A tryptophan in a loop, just ahead of a pair of cysteines, is the landmark of this site on the TlpA family protein disulfide reductase from Chitinophaga. The binder is a helical minibinder of 69 residues. Nothing here is measured at the bench: structures and binding effects alike are computed predictions.

Target: MNAFVMIWSFWMAAAVTRVSPAELESRLNRTDSPVVVNLWATWCAPCVEELPYFEKAAKKYPGVKFIYLSLDLDDAYPHQINAFIQKLGLTGEVWWMEESNANKYASIIDAQWKGSLPATLFIHPGKKYRKFVQGAMDEGAVMREVEWLVKNKSY

Starting binder: QISQIDLFKSLYKKYTKKYLKKGLFEEKKEERESAIRKEAKENGYSEEFADQVIEALDQKYKRKLKEAQ

Predicted complex (target, then binder):
Amino acid sequence: MNAFVMIWSFWMAAAVTRVSPAELESRLNRTDSPVVVNLWATWCAPCVEELPYFEKAAKKYPGVKFIYLSLDLDDAYPHQINAFIQKLGLTGEVWWMEESNANKYASIIDAQWKGSLPATLFIHPGKKYRKFVQGAMDEGAVMREVEWLVKNKSY
Amino acid sequence: QISQIDLFKSLYKKYTKKYLKKGLFEEKKEERESAIRKEAKENGYSEEFADQVIEALDQKYKRKLKEAQ
């Protein structure tokens, strides 16, 4: 345990990835693994408050892909979003939706979604499983939904 | 009901135009913040939401000050 370990930590710095609506749809359709998509913004306090629960679930279920999709306006990208990644210690993938008009991508998330935050999409493409939860979730709710996502069978 | 995202965008753009672009941001700080809190409350949103709109606008103002240097 020496100076070389500290050098390796430098290379793992998290950074937000810019996505379009088409890229969001393509990436969600290409995965075979279970996915959790959490919709948040740096200005959304209940979004930020629930993120540690999703990080706990990510550590417990490493086979599940956790995506934190930021809906911040473009002047928060990338610096303010990256600052929140660091402050919260987020280890999942953080994406920024470059399209500011939620009406143009809401159907990719859920047809009934009217742009309220927070919201979370649970998908298992291989099992044709899809569940959308609107509103803040406590830790128990997050763990139950992720457990169900992993154990749920195909329809 | 107007969504949280749509209201945030609307307030951010409105108050940028009304105060920041007109050079009134610091001069009319209390008027600006009071108006934002009132609009948030009228749309069923918390003081915490209003604080986030205010903070986002403050950050935009600070960036504009640095660009003018």

Helices 1 and 3 of the binder face the target. Each step makes changes to the running best, initially the starting binder, and is compared with it.

Problem: The binder's Gln4 grazes the target's Gly115 and Leu117, Gln52 rests on Trp43, and Lys60 forms a salt bridge with Asp75. True or false: Q4E+Q52N+K60R strengthens predicted binding.

Solution: False; predicted binding weakens, and the changes are dropped. Glu4 lies against the target's Gly115 and Ser116, Asn52 still meets Trp43, and Arg60 keeps the salt bridge. These contacts do not explain the loss.

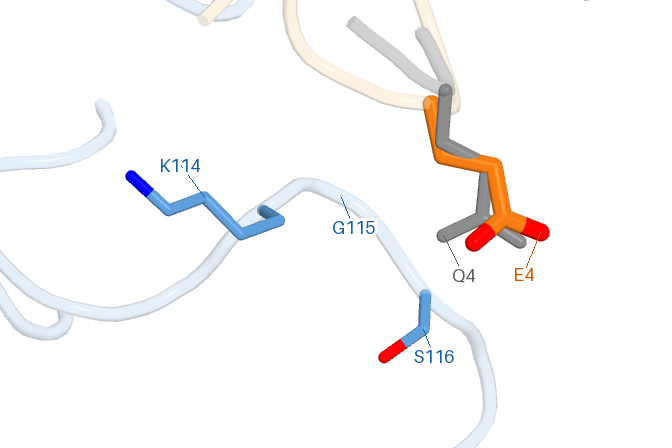
Q4E near the target's Lys114, Gly115 and Ser116, with the old binder overlaid on the new pose; old side chains are gray, new ones orange and target residues blue. Only one of the repeated predictions is pictured each time, with dashes for its possible hydrogen bonds; the text follows the consensus of the predictions, so the two can differ.

Problem: In binder helix 3, Glu48 has no stable contact, Gln52 touches the target's Trp43, and Arg63 pairs with its Asp75. Should I prioritize E48Y+Q52L+R63K when choosing which binders to make?

Solution: No; predicted binding falls sharply. The variant cannot be placed reliably on the target, so its contacts are unknown and no single change can be blamed.

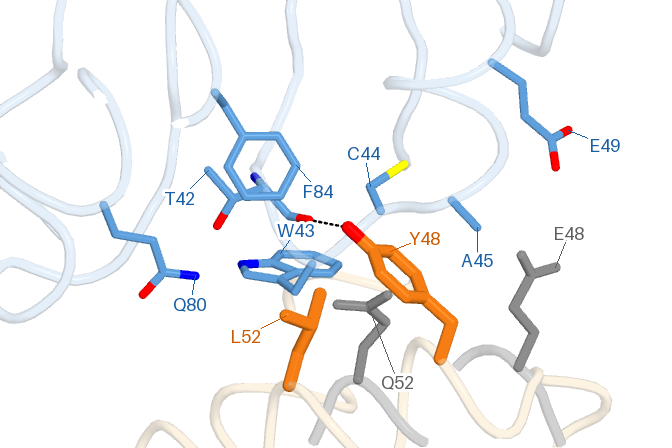
Q52L and E48Y near the target's Trp43, Cys44 and Ala45.

Problem: The binder's Lys9 and Tyr12 lie against the target's Leu73, Tyr12 also hydrogen-bonds to Asp75, and Phe49 has no lasting contact. Could K9E+Y12P+F49D weaken the interaction?

Solution: Yes, it likely weakens it greatly, and no dependable pose emerges. Proline may disrupt helix 1 while removing the tyrosine's contacts, though either new acid could also contribute.

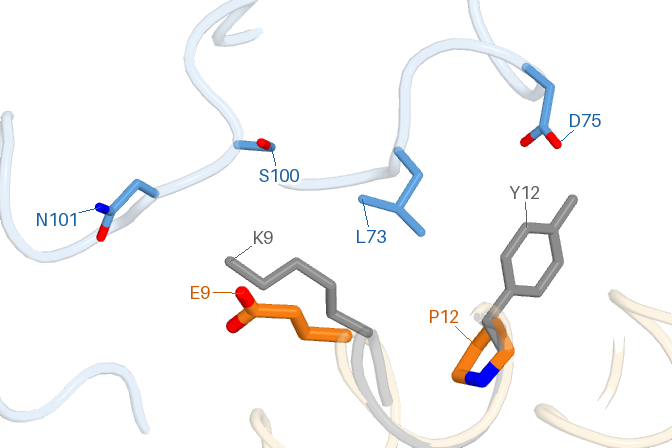
K9E and Y12P overlaid on the earlier pose, near the target's Leu73 and Asp75.

Problem: The binder's Ile5 sits against the target's Trp113 and Gly115, Tyr12 meets Leu73 and Asp75, and Glu48 has no regular partner. Any binding penalty from I5M+Y12S+E48A?

Solution: Yes, a large predicted penalty, with the pose left uncertain. Serine is probably too short to span Leu73 and Asp75 as tyrosine does, but that change is not tested alone.

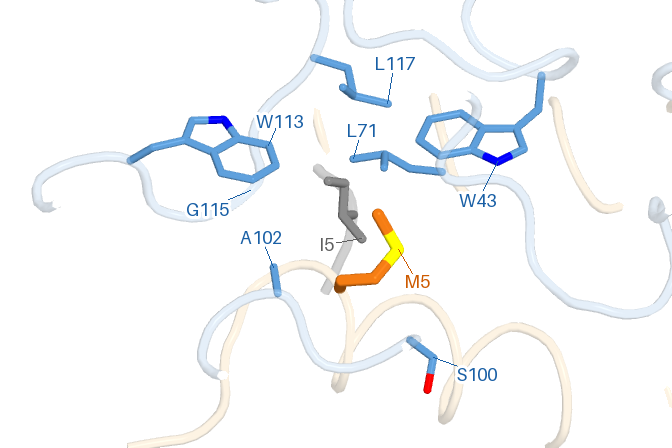
I5M among the target's Leu71, Ala102, Trp113 and Gly115.

Problem: Gln52, in binder helix 3, touches only the target's Trp43. Is predicted binding lower or higher after Q52M?

Solution: Much higher, and this becomes the running best. Met52 packs against the target's Trp43, Cys44 and Pro46, while the binder's Gln59 gains contact with Thr42. A flexible, unbranched, nonpolar side chain probably fits this hydrophobic patch better than an amide does.

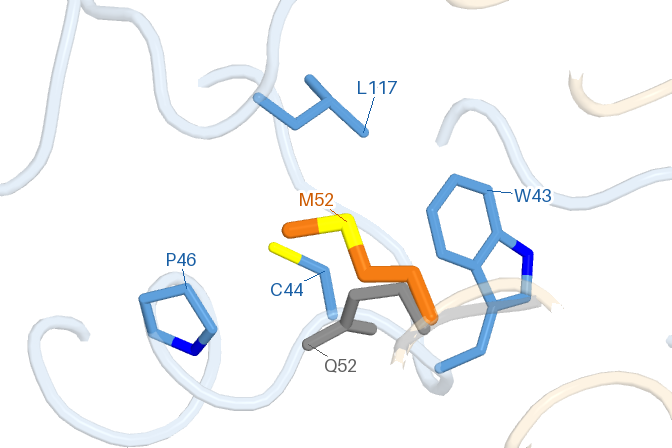
Q52M beside the target's Trp43, Cys44 and Pro46, with the old binder overlaid on the new pose.

Problem: The binder's Met52 now covers that patch, Glu55 leans on the target's Trp43, and Arg63 forms a salt bridge with Asp75. True or false: M52L+E55A+R63E strengthens predicted binding.

Solution: False; it is predicted to be far weaker, with no trustworthy pose. Branched leucine may fit less well than methionine, alanine offers Trp43 little surface, and glutamate could repel Asp75. Their effects cannot be separated.

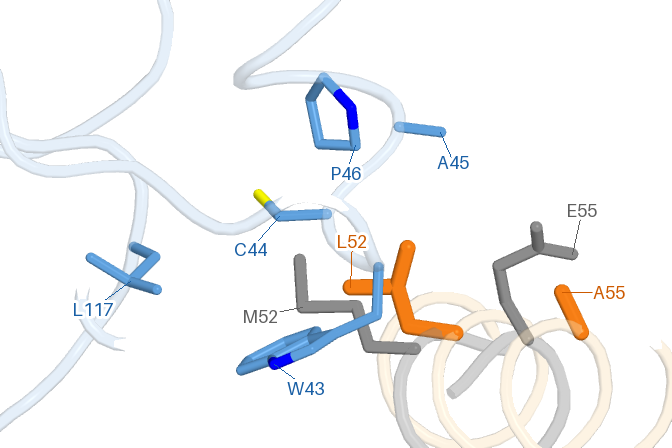
M52L and E55A near the target's Trp43, Cys44 and Pro46.

Problem: Lys18, in binder helix 1, makes no consistent contact with the target. Should I prioritize K18E?

Solution: No; predicted binding falls. Glu18 is also out of contact, although the start of the binder shifts, gaining hydrogen bonds to the target's Gly115 and Leu117 and losing those to Lys114 and Asn103. The contacts offer no clear cause.

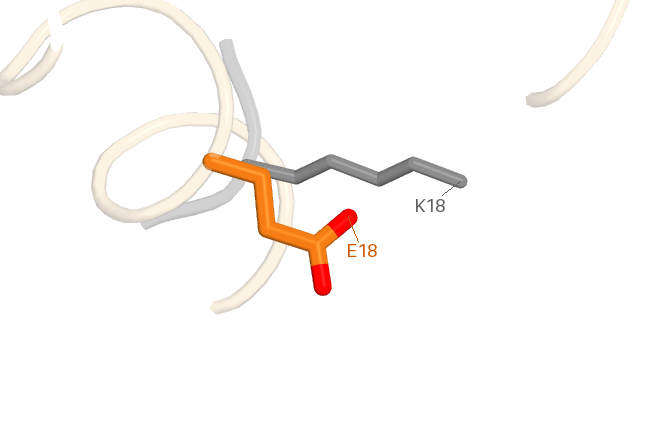
K18E, with no target residue close enough to draw.

Problem: Its neighbor in the binder, Lys17, has no lasting target contact either. Could K17E weaken the interaction?

Solution: Unlikely; predicted binding stays similar, and the running best stands. Glu17 remains clear of the target. The binder's Asp6 loses its hydrogen bond to the target's Asn103, apparently at little cost.

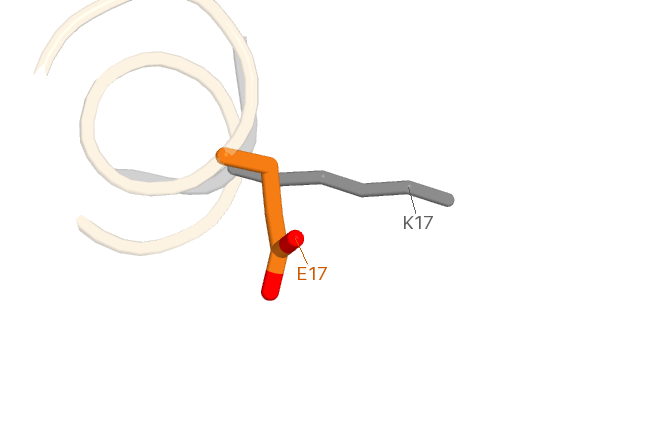
K17E, too far from the target for any of its residues to appear.

Problem: The binder's Glu48 brushes the target's Pro46, Gln59 hydrogen-bonds to Thr42 and touches Trp43 and Gln80, and Arg63 pairs with Asp75. Any binding penalty from E48L+Q59N+R63Y?

Solution: Yes, a heavy one is predicted. None of the new residues holds a contact with the target. Asparagine may be too short to reach Thr42, and tyrosine lacks the charge for a salt bridge, so lost polar links along helix 3 are a plausible cause.

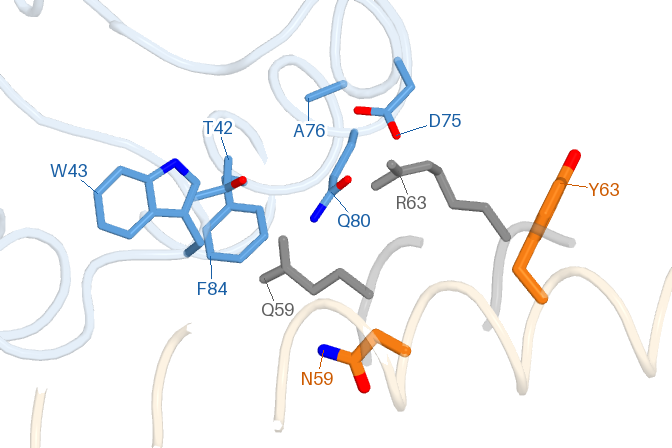
Q59N and R63Y near the target's Thr42, Asp75 and Gln80.

Problem: The binder's Phe8 rests on the target's Trp43, Glu48 skims Pro46, and Gln59 bonds to Thr42. Is predicted binding lower or higher after F8Y+E48Q+Q59F?

Solution: Much lower, and the model finds no convincing placement. Phenylalanine cannot make the hydrogen bonds of Gln59, which may account for part of the loss.

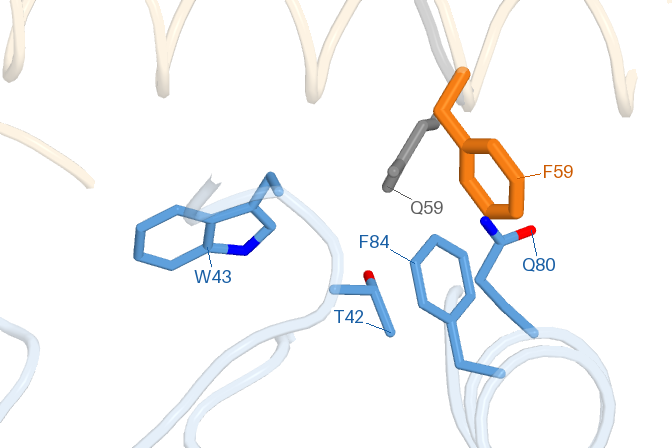
Q59F overlaid on the earlier pose, near the target's Thr42, Trp43, Gln80 and Phe84.

Problem: Consider the binder's Phe8 by itself, in helix 1 against the target's Trp43. True or false: F8Y strengthens predicted binding.

Solution: False; predicted binding gets weaker. Tyr8 keeps the Trp43 contact and adds the target's Leu73, while contacts at the start of the helix rearrange. The extra hydroxyl may be poorly accommodated between these largely nonpolar side chains.

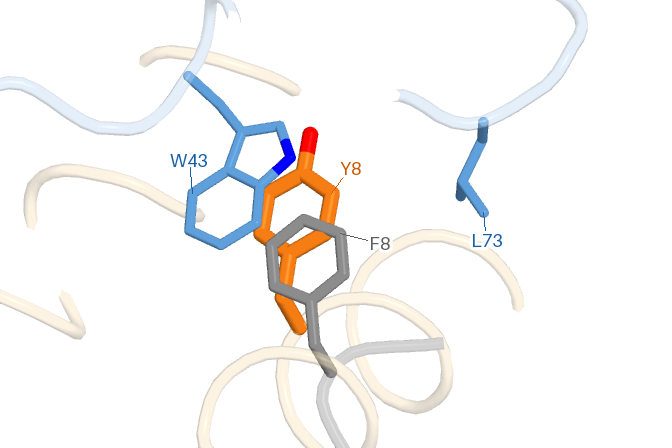
F8Y beside the target's Trp43 and Leu73.

Problem: Asp51, in binder helix 3, has no regular partner on the target. Should I prioritize D51E?

Solution: No particular reason; predicted binding is essentially unchanged, and the change is not kept. Glu51 carries the same charge and still makes no stable contact.

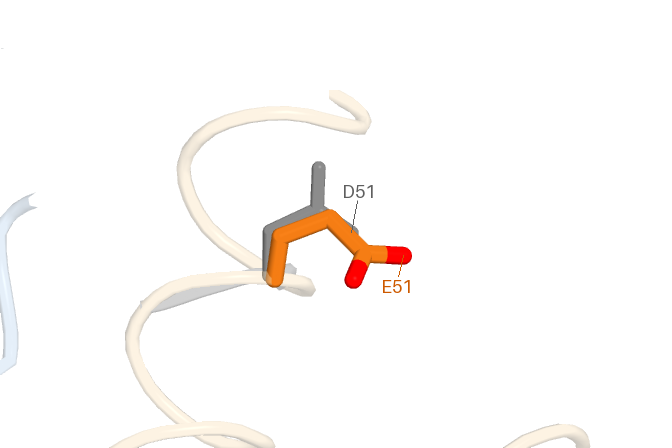
D51E, with no target residue near enough to show.

Problem: The binder's Ile5 nestles against the target's Ala102, Trp113 and Gly115. Could I5Y weaken the interaction?

Solution: Unlikely; predicted binding is about level, so Ile5 stays. Tyr5 gives up Trp113 but touches the target's Ser100 and hydrogen-bonds to the backbone of Leu71. The gains and the loss seem to balance.

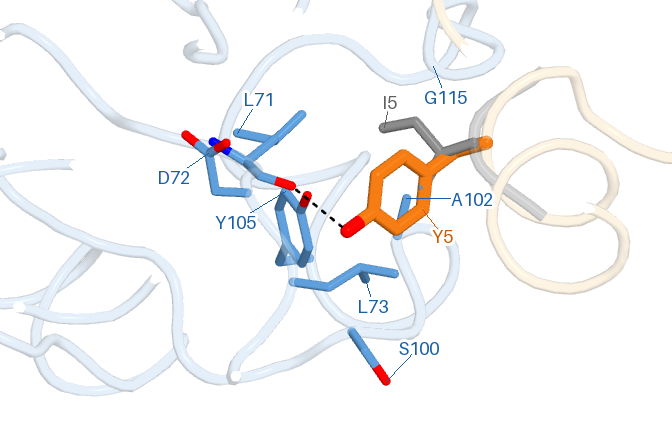
I5Y among the target's Leu71, Ser100, Ala102 and Gly115.

Problem: The binder's Asp6 hydrogen-bonds to the target's Asn103, while Leu20, in a loop, and Ala40, in helix 2, have no lasting target contact. Any binding penalty from D6N+L20Y+A40V?

Solution: None; it's a predicted bonus, and all three changes join the running best. Asn6 hydrogen-bonds to the target's Asn101 and the backbone of Ala102. The binder's Gln4 now bonds to the backbone at Gly115 and Leu117 instead of Lys114, though Met52 lets go of Cys44 and Glu55 of Trp43.

An amide can both donate and accept hydrogen bonds, which may suit this polar stretch. Still, Tyr20 and Val40 could help indirectly without touching the target, so the credit belongs to the set.

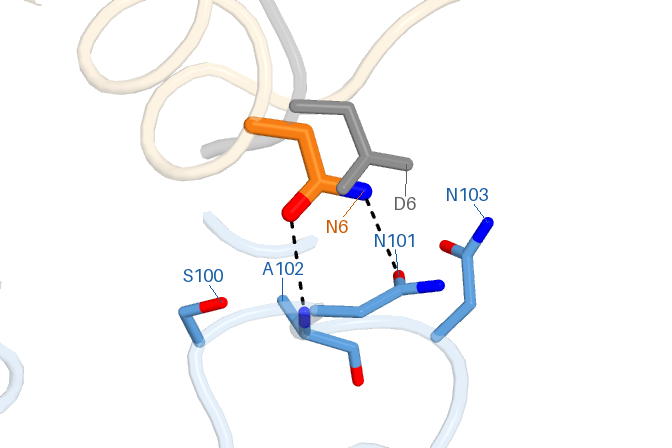
D6N beside the target's Ser100, Asn101, Ala102 and Asn103.

Problem: The binder's Ile5 now contacts the target's Leu71, Ala102, Trp113, Gly115 and Leu117, Phe8 meets Trp43 and Leu73, and Lys60 pairs with Asp75. Is predicted binding lower or higher after I5V+F8W+K60H?

Solution: Far lower. Val5 no longer reaches Ala102 or Trp113, Trp8 loses Leu73, and His60 only grazes Asp75. Thinner packing and the missing salt bridge probably add up, in unknown shares.

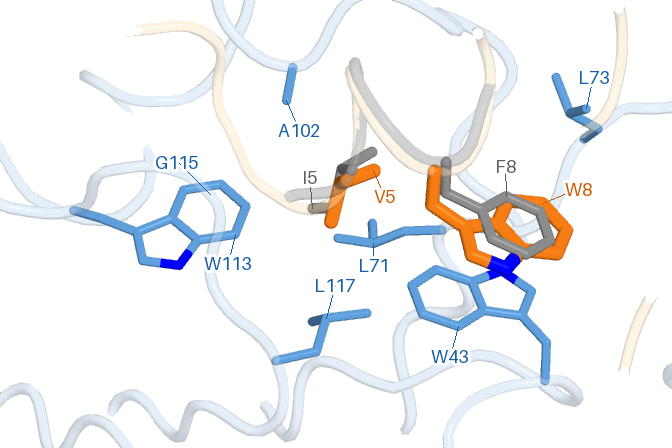
I5V and F8W among the target's Trp43, Leu71, Leu73 and Leu117.

Problem: The binder's Met52 lies on the target's Trp43 and Pro46, Ala56 just reaches Trp43, and Arg63 now hydrogen-bonds to Gln80. True or false: M52Y+A56R+R63N strengthens predicted binding.

Solution: False; predicted binding drops steeply, and no reliable pose is found. Tyrosine and arginine may crowd Trp43, and asparagine may fall short of Gln80.

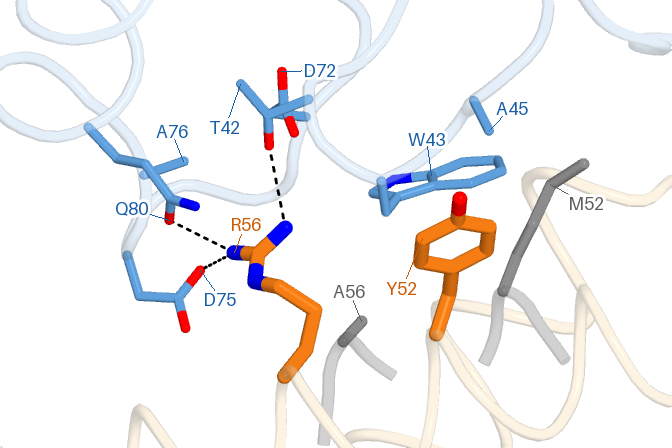
M52Y and A56R near the target's Thr42, Trp43 and Asp75.

Problem: The binder's Gln4 touches the target's Ser116 and hydrogen-bonds to the backbone at Gly115 and Leu117. Should I prioritize Q4I?

Solution: No; predicted binding falls a long way. Ile4 merely rests on Gly115, both hydrogen bonds vanish, and neighboring Ile5 loses its backbone bond to Gly115 and its contact with Leu117. The glutamine's amide probably helps anchor the start of helix 1 to this target loop, which isoleucine cannot do.

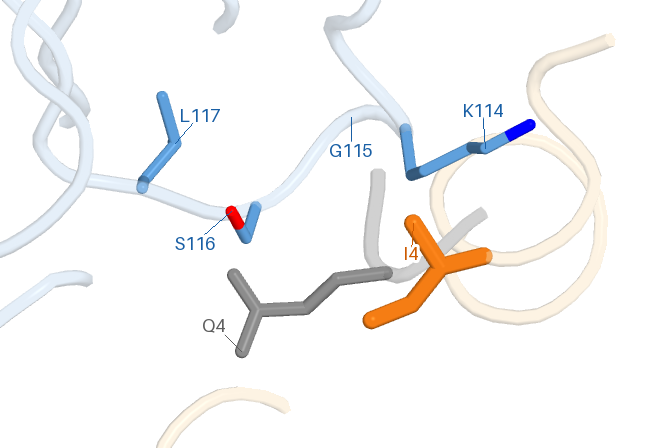
Q4I beside the target's Lys114, Gly115, Ser116 and Leu117.

The best design overall carries Q52M and D6N+L20Y+A40V. It is predicted to bind far better than the start, with a confidently modelled interface.

Final binder: QISQINLFKSLYKKYTKKYYKKGLFEEKKEERESAIRKEVKENGYSEEFADMVIEALDQKYKRKLKEAQ

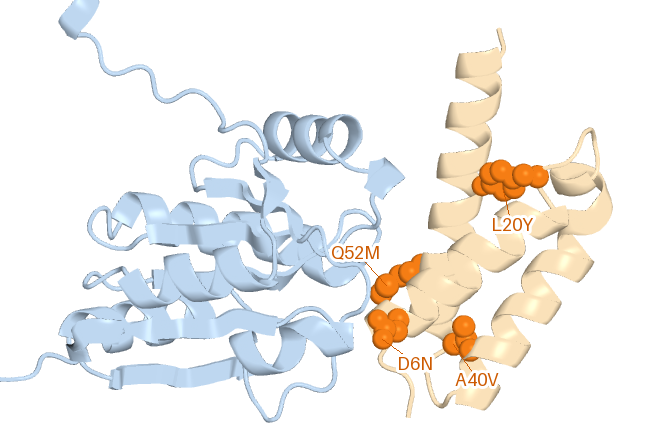
The final complex, with the target pale blue, the binder pale orange and side chains that differ from the start as orange spheres.

The predictions favor nonpolar cover for the target's Trp43, supplied by the binder's Phe8, Phe49 and Met52. Flexible methionine at 52, which also reaches Pro46, is the clearest single gain. Position 5 suits a sizeable hydrophobic side chain near the target's Ala102 and Gly115, with isoleucine and tyrosine about equal.

Around this core, the favored binder offers polar partners: Gln4 for the backbone of the target's Gly115 to Leu117 loop, Asn6 for Asn101 and Ala102, Lys9 for Ser100, Tyr12 and Lys60 for Asp75, and Arg63 for Gln80. Apart from Gln4, support for these comes from modelled contacts and grouped changes.

The predictions argue directly against isoleucine at binder position 4, tyrosine at 8 and glutamate at 18. More tentatively, they discourage shortening the side chains at 12 and 59, replacing the positive residues at 60 and 63, and putting branched or bulky residues at 52 and 56 beside the target's tryptophan.